# Mutating an antibody Fv against a multi-ubiquitin domain protein

The target is a multi-ubiquitin domain-containing protein from Sulfurimonadaceae.

Target sequence: MSQDHVKGHLDDAPGQNKEYSIVINGVQVVVDQHKLCYKDILQLQNLPYDANNPYIVKYDRGHGNAEGSMDPSDCIPIKDGMVFNVTPTNKS

Starting Fv, with heavy (HC) and light (LC) chains each numbered sequentially: VH: EVQLQQSGAELVKPGASVKLSCTASGFTDTSYKMHWVKQRPEQGLEWIGRIDTGDGILKYDPKFQGKATITADTSSNSAYLQLSSLTSEDTAVYYCSRDSDDIPMAYWGQGTLVTVSA VL: DIQMTQSPSSLSASLGGKVTITCKASQDIYSWLAWYQHKPGKGPRLLIHYASRLQPGIPSRFSGSGSGRDYSFSISNLEPEDIATYYCLQRYGPLTFGGGTKLEIK

Predicted starting complex, target first:
Amino acid sequence: MSQDHVKGHLDDAPGQNKEYSIVINGVQVVVDQHKLCYKDILQLQNLPYDANNPYIVKYDRGHGNAEGSMDPSDCIPIKDGMVFNVTPTNKS
Amino acid sequence: EVQLQQSGAELVKPGASVKLSCTASGFTDTSYKMHWVKQRPEQGLEWIGRIDTGDGILKYDPKFQGKATITADTSSNSAYLQLSSLTSEDTAVYYCSRDSDDIPMAYWGQGTLVTVSA
Amino acid sequence: DIQMTQSPSSLSASLGGKVTITCKASQDIYSWLAWYQHKPGKGPRLLIHYASRLQPGIPSRFSGSGSGRDYSFSISNLEPEDIATYYCLQRYGPLTFGGGTKLEIK
Repeated sequence: MSQDHVKGHLDDAPGQNKEYSIVINGVQVVVDQHKLCYKDILQLQNLPYDANNPYIVKYDRGHGNAEGSMDPSDCIPIKDGMVFNVTPTNKS
Repeated sequence: EVQLQQSGAELVKPGASVKLSCTASGFTDTSYKMHWVKQRPEQGLEWIGRIDTGDGILKYDPKFQGKATITADTSSNSAYLQLSSLTSEDTAVYYCSRDSDDIPMAYWGQGTLVTVSA
Repeated sequence: DIQMTQSPSSLSASLGGKVTITCKASQDIYSWLAWYQHKPGKGPRLLIHYASRLQPGIPSRFSGSGSGRDYSFSISNLEPEDIATYYCLQRYGPLTFGGGTKLEIK
């Protein structure tokens, strides 16, 4: 089942209104930012940024197949097919 | 066994530059954060900055912008700290430190003493 | 940036005793805090991360607690090997260390 966008929406030039398809905790998410910060990932998951139990944000398949974890002050460039895993520290 | 091996002590004159190295061994991942930390004699630890070798993104403490330059060479599993325009305030032990997954600064090198003397 | 005020700057305690060190952040850091042990001639050693999570291989006599702006670190059953300087590190913003606590055993 697909959402059809053919109702007269004009396409912009490539790279100006680009959308990215990423996966967060196994769920596909479409974003239109070429860069996402730690807080943005939590907001996309409706998770609190200010809880006393921090969330661990890990990513894979970034630019150059980059992988790693995000500190609260980190922002990274987004690429189609990036995978994010968000887990609370108190569920170890 | 994982290890961070730092280059040897440096004795340098004011106004010069120095480049310190830190080589990782025993790690299997090629994408990691490498930090540099300064400790002046009888003082505490100061974070200088770090490089993420996965995306190349650098962060510096504002105090060290213009003083410190961090680079990395993933083919040799090495990171570097260059210090410019050296003064006596740059006399310190410099540590490299590497994250392990989401755990901050889990591994540390042995330290490199830099002495700036006229 | 986030200032970390660590107290006390030095302390002296007896073998087998207990000590507590505190770090106060200038703003909430939501448990993005670690504790390190530093001995002369060696690199620092990670003891605790996320305020209370003991690093594998670290004895359970080391502990950490706290939230918000206020964090504590304790060592119980003090041993001679615990002579060191201890630092907190916050990781919520650009990294900053506390000023350190030099522990002596009398």

All structures here are predicted, and every binding outcome is computed from them rather than measured.

## 1. HC K59L + LC P94M

HC K59 (CDR-H2) hydrogen-bonds to target S73 and salt-bridges target D74; LC P94 (CDR-L3) makes no stable contact. The predicted change in binding is a decrease, so the starting design remains the incumbent.

Leucine loses those polar contacts, and methionine only grazes target S73. Removing a charge partner of target D74 is the likely cost.

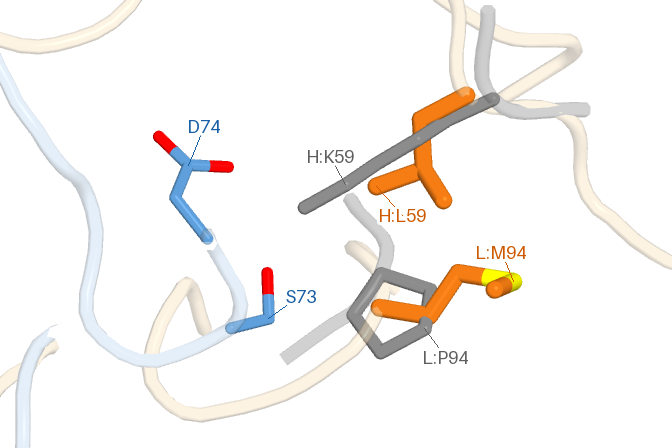
HC K59L + LC P94M beside target S73 and D74, with old side chains gray, new ones orange and target residues blue. Only one of the repeated predictions is pictured each time, with dashes for its possible hydrogen bonds; a bond that most other predictions lack is treated as absent in the text.

## 2. HC I57L + LC L95Q

HC I57 (CDR-H2) brushes target C75 and P77; LC L95 (CDR-L3) has no lasting contact. When the pair is modeled, the complex is stabilized, and this variant becomes the incumbent.

HC L57 still makes only light contact, but LC Q95 hydrogen-bonds to target D71, and HC D52 to target Y59. Giving a carboxylate an amide partner plausibly helps, though neither mutation is tested alone.

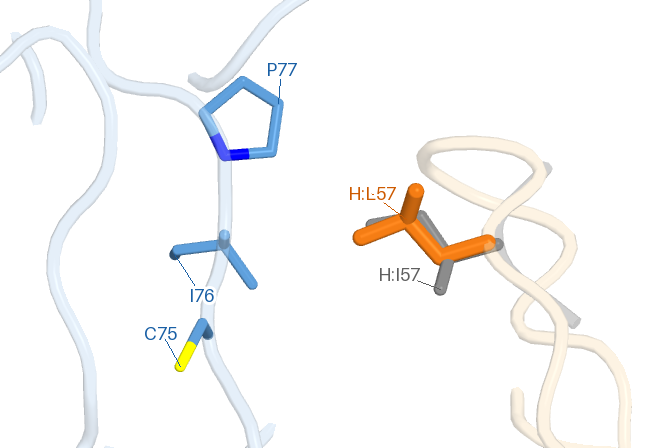
HC I57L beside target C75, I76 and P77.

## 3. HC L57I + HC D102E

HC L57 skims target C75, I76 and P77, while HC D102 (CDR-H3) rests against target I56. Put simply, the variant is predicted to stick far less tightly.

HC I57 loses contact. Glutamate adds a salt bridge to target K58, but hydrogen bonds disappear elsewhere, including that from the HC D101 backbone to target S69. The longer side chain may displace the loop.

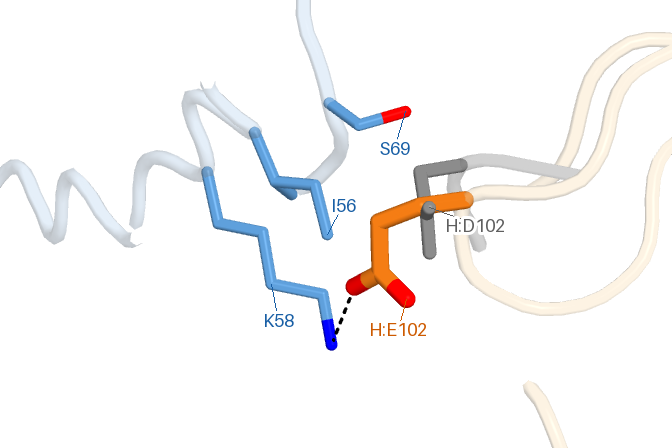
HC D102E with target I56, K58 and S69.

## 4. LC S31G + LC R91H

LC S31 (CDR-L1) lies against target P54 and hydrogen-bonds through its backbone to target N52. LC R91 (CDR-L3) salt-bridges target D71. Under this variant, interaction is expected to be strongly disfavored.

No reliable binding geometry emerges, so contacts cannot explain the result. Histidine, shorter and mostly neutral, is probably a poor substitute for arginine beside an aspartate.

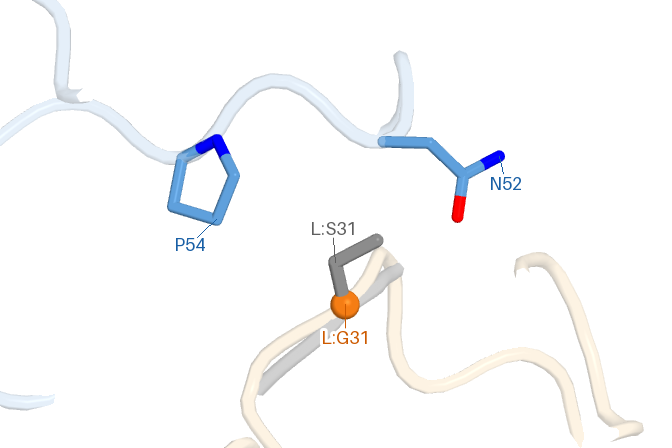
LC S31G, overlaid on the incumbent's pose, with target N52 and P54.

## 5. HC R50S + HC D101N

HC R50 (CDR-H2) pairs with target D74. HC D101 (CDR-H3) salt-bridges target K58, and its backbone hydrogen-bonds to target S69. Computed binding decreases.

Serine loses contact, and asparagine retains only packing against target K58. New salt bridges, HC K33 to target D71 and HC D55 to target R61, apparently cannot replace the original charge pairs.

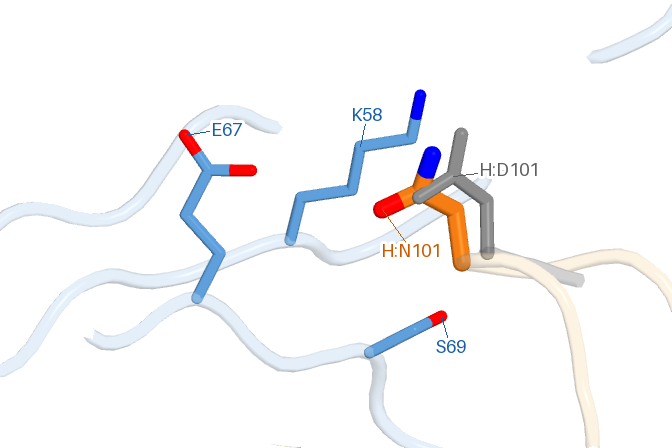
HC D101N near target K58, E67 and S69.

## 6. LC Y30G + LC P94G

LC Y30 (CDR-L1) leans on target D50, and LC P94 now grazes target S73. Modeling both glycines gives a destabilized complex.

LC G30 forms a backbone hydrogen bond with target A51, and LC G94 keeps the faint contact. However, LC S31 and Y50 stop packing against target P54, suggesting that the tyrosine helps seat the light chain.

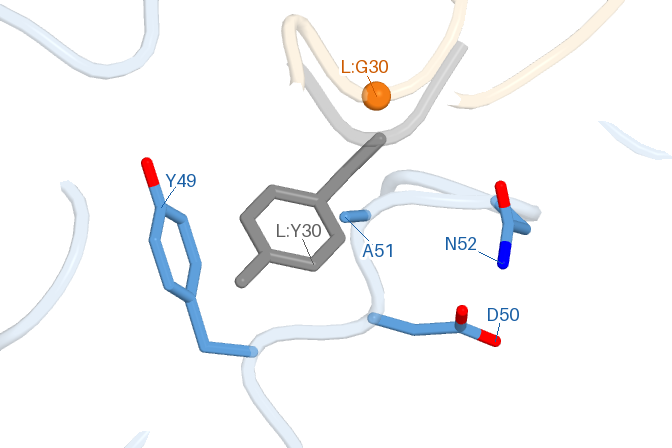
LC Y30G beside target Y49, D50, A51 and N52.

## 7. HC D102S + LC Y92I

HC D102 contacts target I56, while LC Y92 (CDR-L3) lies against target Y49 and P72. In short, the predicted grip is much weaker.

Serine makes only glancing contacts, isoleucine loses target P72, and HC D101 loses its salt bridge to target K58. HC D52 also approaches the like-charged target D74. Poorer packing and electrostatics probably both contribute.

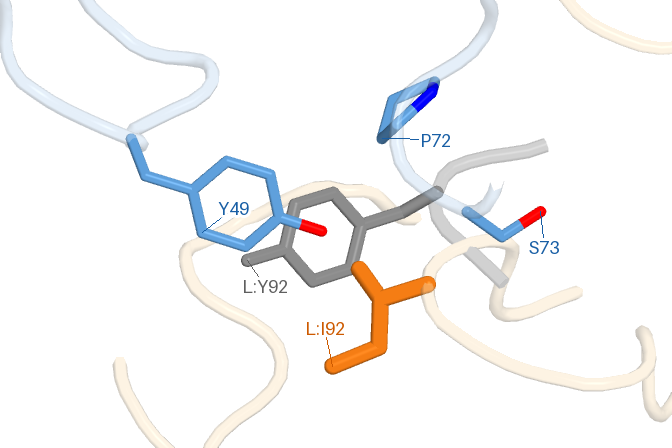
LC Y92I with target Y49, P72 and S73.

## 8. HC D55V + LC P94G

HC D55 (CDR-H2) only skims target Y59, A66, I76 and P77; LC P94 brushes target S73. With these mutations, interaction is predicted to be favored, and both enter the incumbent.

Valine nestles against target Y59, I76 and P77, and HC R50 gains a salt bridge to target D71. Glycine's contact stays marginal. A nonpolar side chain likely suits this hydrophobic patch better than a carboxylate, although the glycine may also contribute.

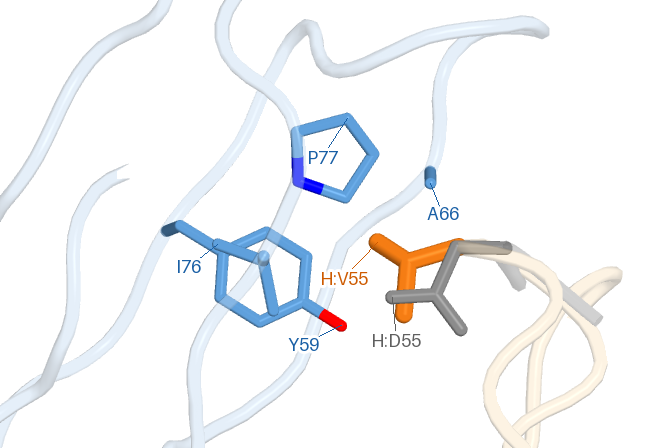
HC D55V among target Y59, A66, I76 and P77.

## 9. HC K33N + LC R91Y

HC K33 (CDR-H1) salt-bridges target D74 and hydrogen-bonds to the target S69 backbone; LC R91 pairs with target D71. The predicted effect on binding is a large decrease.

The antibody cannot be placed with confidence. Both mutations remove positive charge facing the target's acidic loop, a plausible cause.

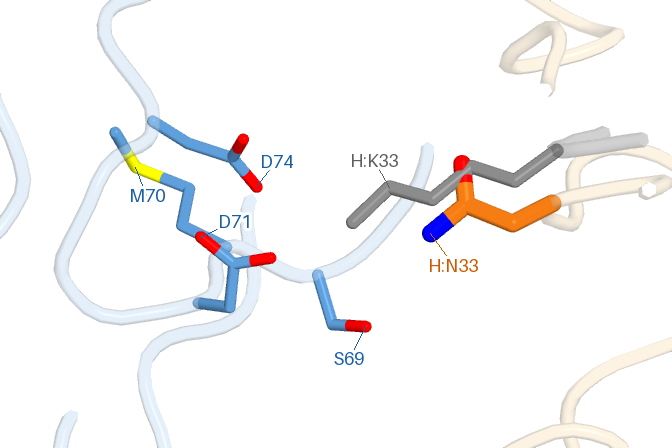
HC K33N near target S69, M70, D71 and D74.

## 10. LC W32M + LC Q95R

LC W32 (CDR-L1) packs against target Y38, P54 and P72, and LC Q95 hydrogen-bonds to target D71. In the model, the complex is greatly destabilized.

The new contacts are too uncertain to read. Flexible methionine may fail to replace the broad indole ring, and arginine may be too large despite its complementary charge.

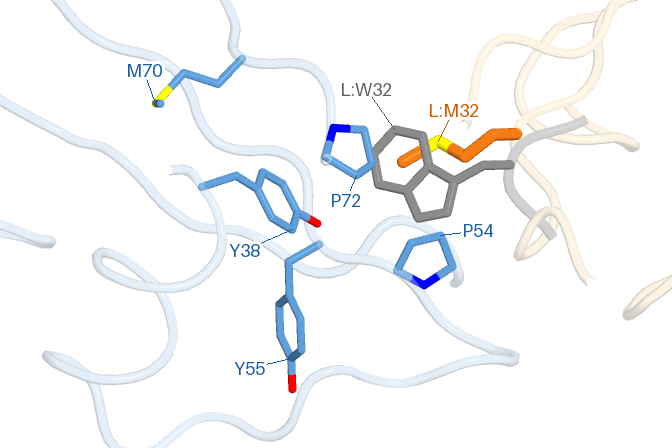
LC W32M with target Y38, P54, Y55, M70 and P72.

## 11. HC V55D + LC R53T

HC V55 covers target Y59, I76 and P77, while LC R53 (CDR-L2) hydrogen-bonds to the target T89 backbone. Simply stated, this binder is expected to hold less tightly.

Aspartate gives up the hydrophobic packing, and threonine makes no stable contact. This fits the interpretation of variant 8, though the lost hydrogen bond could also matter.

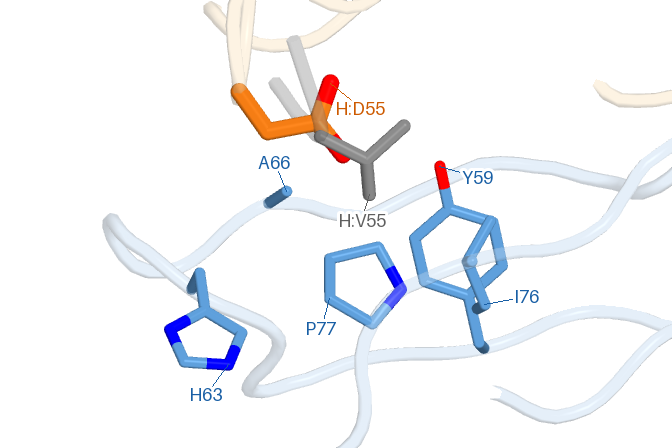
HC V55D beside target Y59, H63, A66, I76 and P77.

## 12. HC S31N + LC W32Y

HC S31 (CDR-H1) touches target A66 and hydrogen-bonds to the target E67 backbone; LC W32 spans target Y38, P54 and P72. Under this variant, computed interaction is heavily disfavored.

Asparagine loses contact. Tyrosine keeps the prolines but trades packing against target Y38 for a hydrogen bond, and HC D99 nears the like-charged target D71. Either mutation could be shifting the fit.

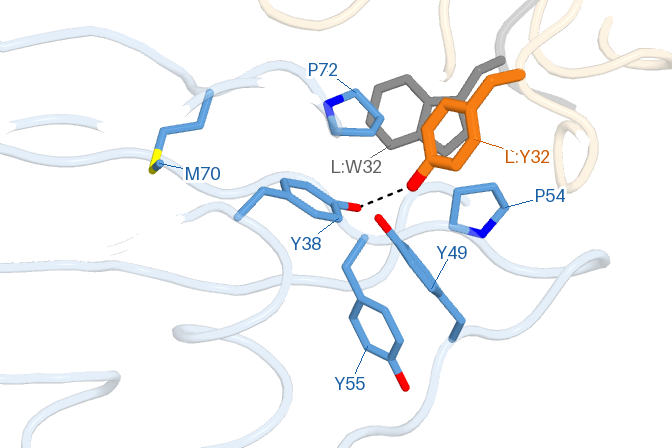
LC W32Y among target residues including Y38, P54 and P72.

## 13. HC L57I + HC P104I

HC L57 lightly touches target C75 and I76; HC P104 (CDR-H3) has no persistent contact. Predicted binding increases, making this variant the incumbent.

HC I57 now packs against target I76, HC I104 grazes target D71, and LC Y30 gains target N52. The same reversion made no contact in variant 3, so its value probably depends on its surroundings. Replacing proline may also let CDR-H3 settle differently.

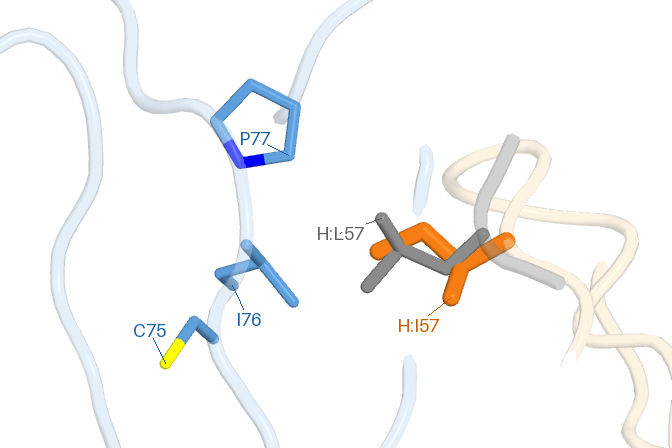
HC L57I beside target C75, I76 and P77.

## 14. HC R50W + LC Y30V

HC R50 salt-bridges target D71 and D74, and LC Y30 lies along target D50, A51 and N52. When these mutations are modeled, the complex is much less stable.

Tryptophan merely brushes target D74, and valine retains only target D50. As in variants 5 and 6, losing the charge and the tyrosine's reach appears costly.

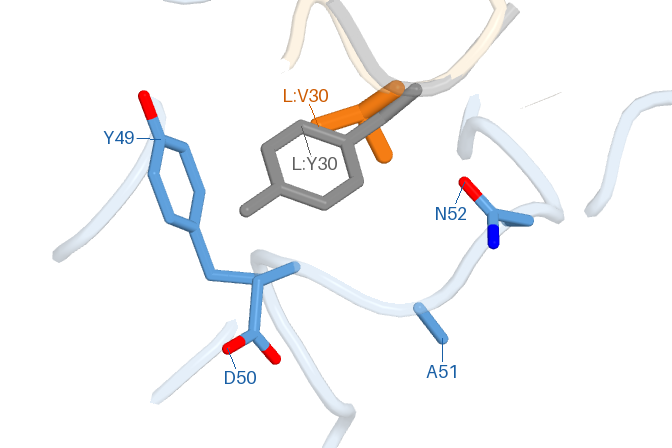
LC Y30V near target Y49, D50, A51 and N52.

## 15. HC V55D + LC W32Y

HC V55 sits against target Y59, I76 and P77, and LC W32 against target Y38, P54 and P72. Put plainly, the antibody is predicted to stick far more weakly.

No dependable arrangement is found. Making both packing sites more polar is a possible explanation.

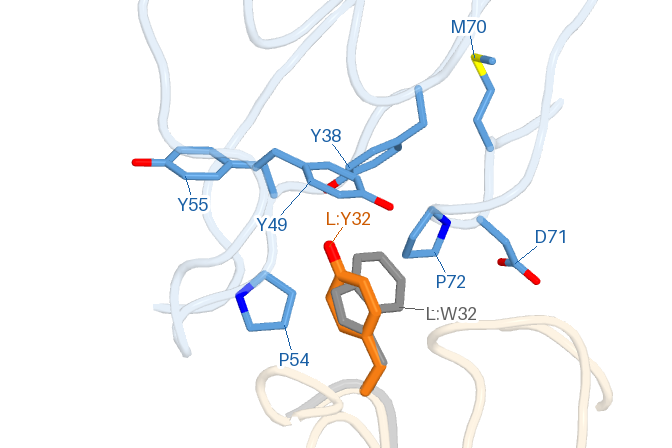
LC W32Y, overlaid on the incumbent's pose, with target residues including Y38, P54 and P72.

## 16. HC S31F + LC W32Y

HC S31 contacts target E67 and hydrogen-bonds to its backbone; LC W32 still covers target Y38, P54 and P72. With this pair, interaction is expected to be strongly disfavored, and the incumbent stands.

Phenylalanine packs against target N65 and A66 instead. Tyrosine hydrogen-bonds to target Y38 and the target Y55 backbone, while HC D102 loses the incumbent's salt bridge to target K58. Every variant containing LC W32Y fares much worse, suggesting that hydrogen bonds do not replace tryptophan's packing, although the mutation is never isolated.

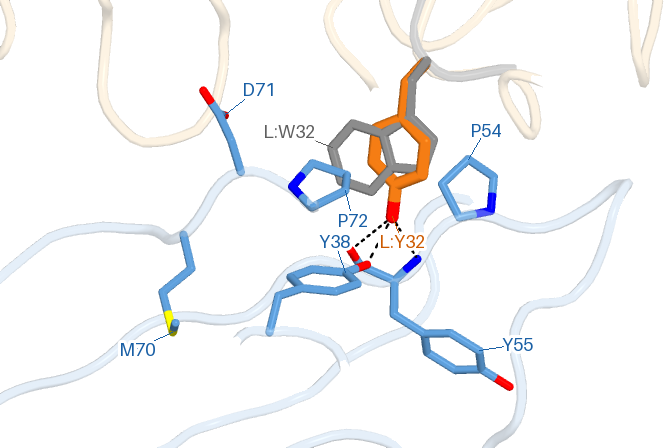
LC W32Y beside target residues including Y38, P54, Y55 and P72.

## What the target wants

The best design is variant 13, predicted to bind far better than the start. It carries HC D55V + HC P104I + LC P94G + LC L95Q, with HC I57 restored.

Final sequence: VH: EVQLQQSGAELVKPGASVKLSCTASGFTDTSYKMHWVKQRPEQGLEWIGRIDTGVGILKYDPKFQGKATITADTSSNSAYLQLSSLTSEDTAVYYCSRDSDDIIMAYWGQGTLVTVSA VL: DIQMTQSPSSLSASLGGKVTITCKASQDIYSWLAWYQHKPGKGPRLLIHYASRLQPGIPSRFSGSGSGRDYSFSISNLEPEDIATYYCLQRYGGQTFGGGTKLEIK

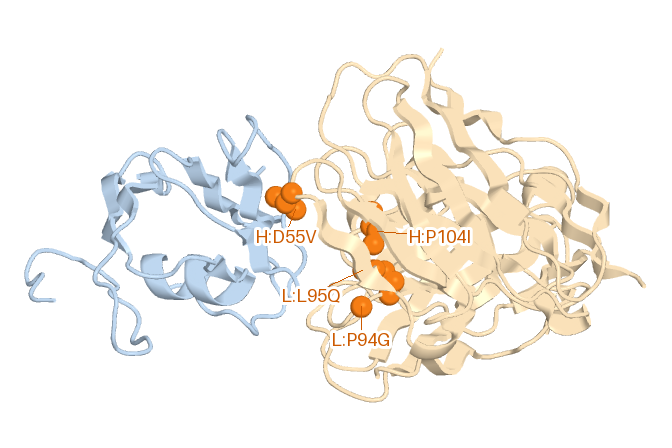
The final complex, with the target pale blue, the binder pale orange and side chains that differ from the start as orange spheres.

Because mutations come in pairs, preferences at single positions remain inferences. Around target D71 and D74, the predictions favor positive side chains at HC K33, R50 and K59 and at LC R91, supported by a neutral hydrogen-bond donor at LC Q95. Opposite target K58, they favor the short acids HC D101 and D102.

For packing, they favor aliphatic HC V55 and I57 on the patch around target I76, and LC W32 across target Y38, P54 and P72, flanked by aromatic LC Y30 and Y92. Small, polar HC S31 and long LC R53 supply hydrogen bonds to the target backbone.

The predictions argue against neutralizing the charge pairs, shrinking the light-chain aromatics, enlarging HC S31 or returning an acid to HC position 55. A new hydrogen bond or salt bridge is not enough to recommend a variant when established contacts are lost around it.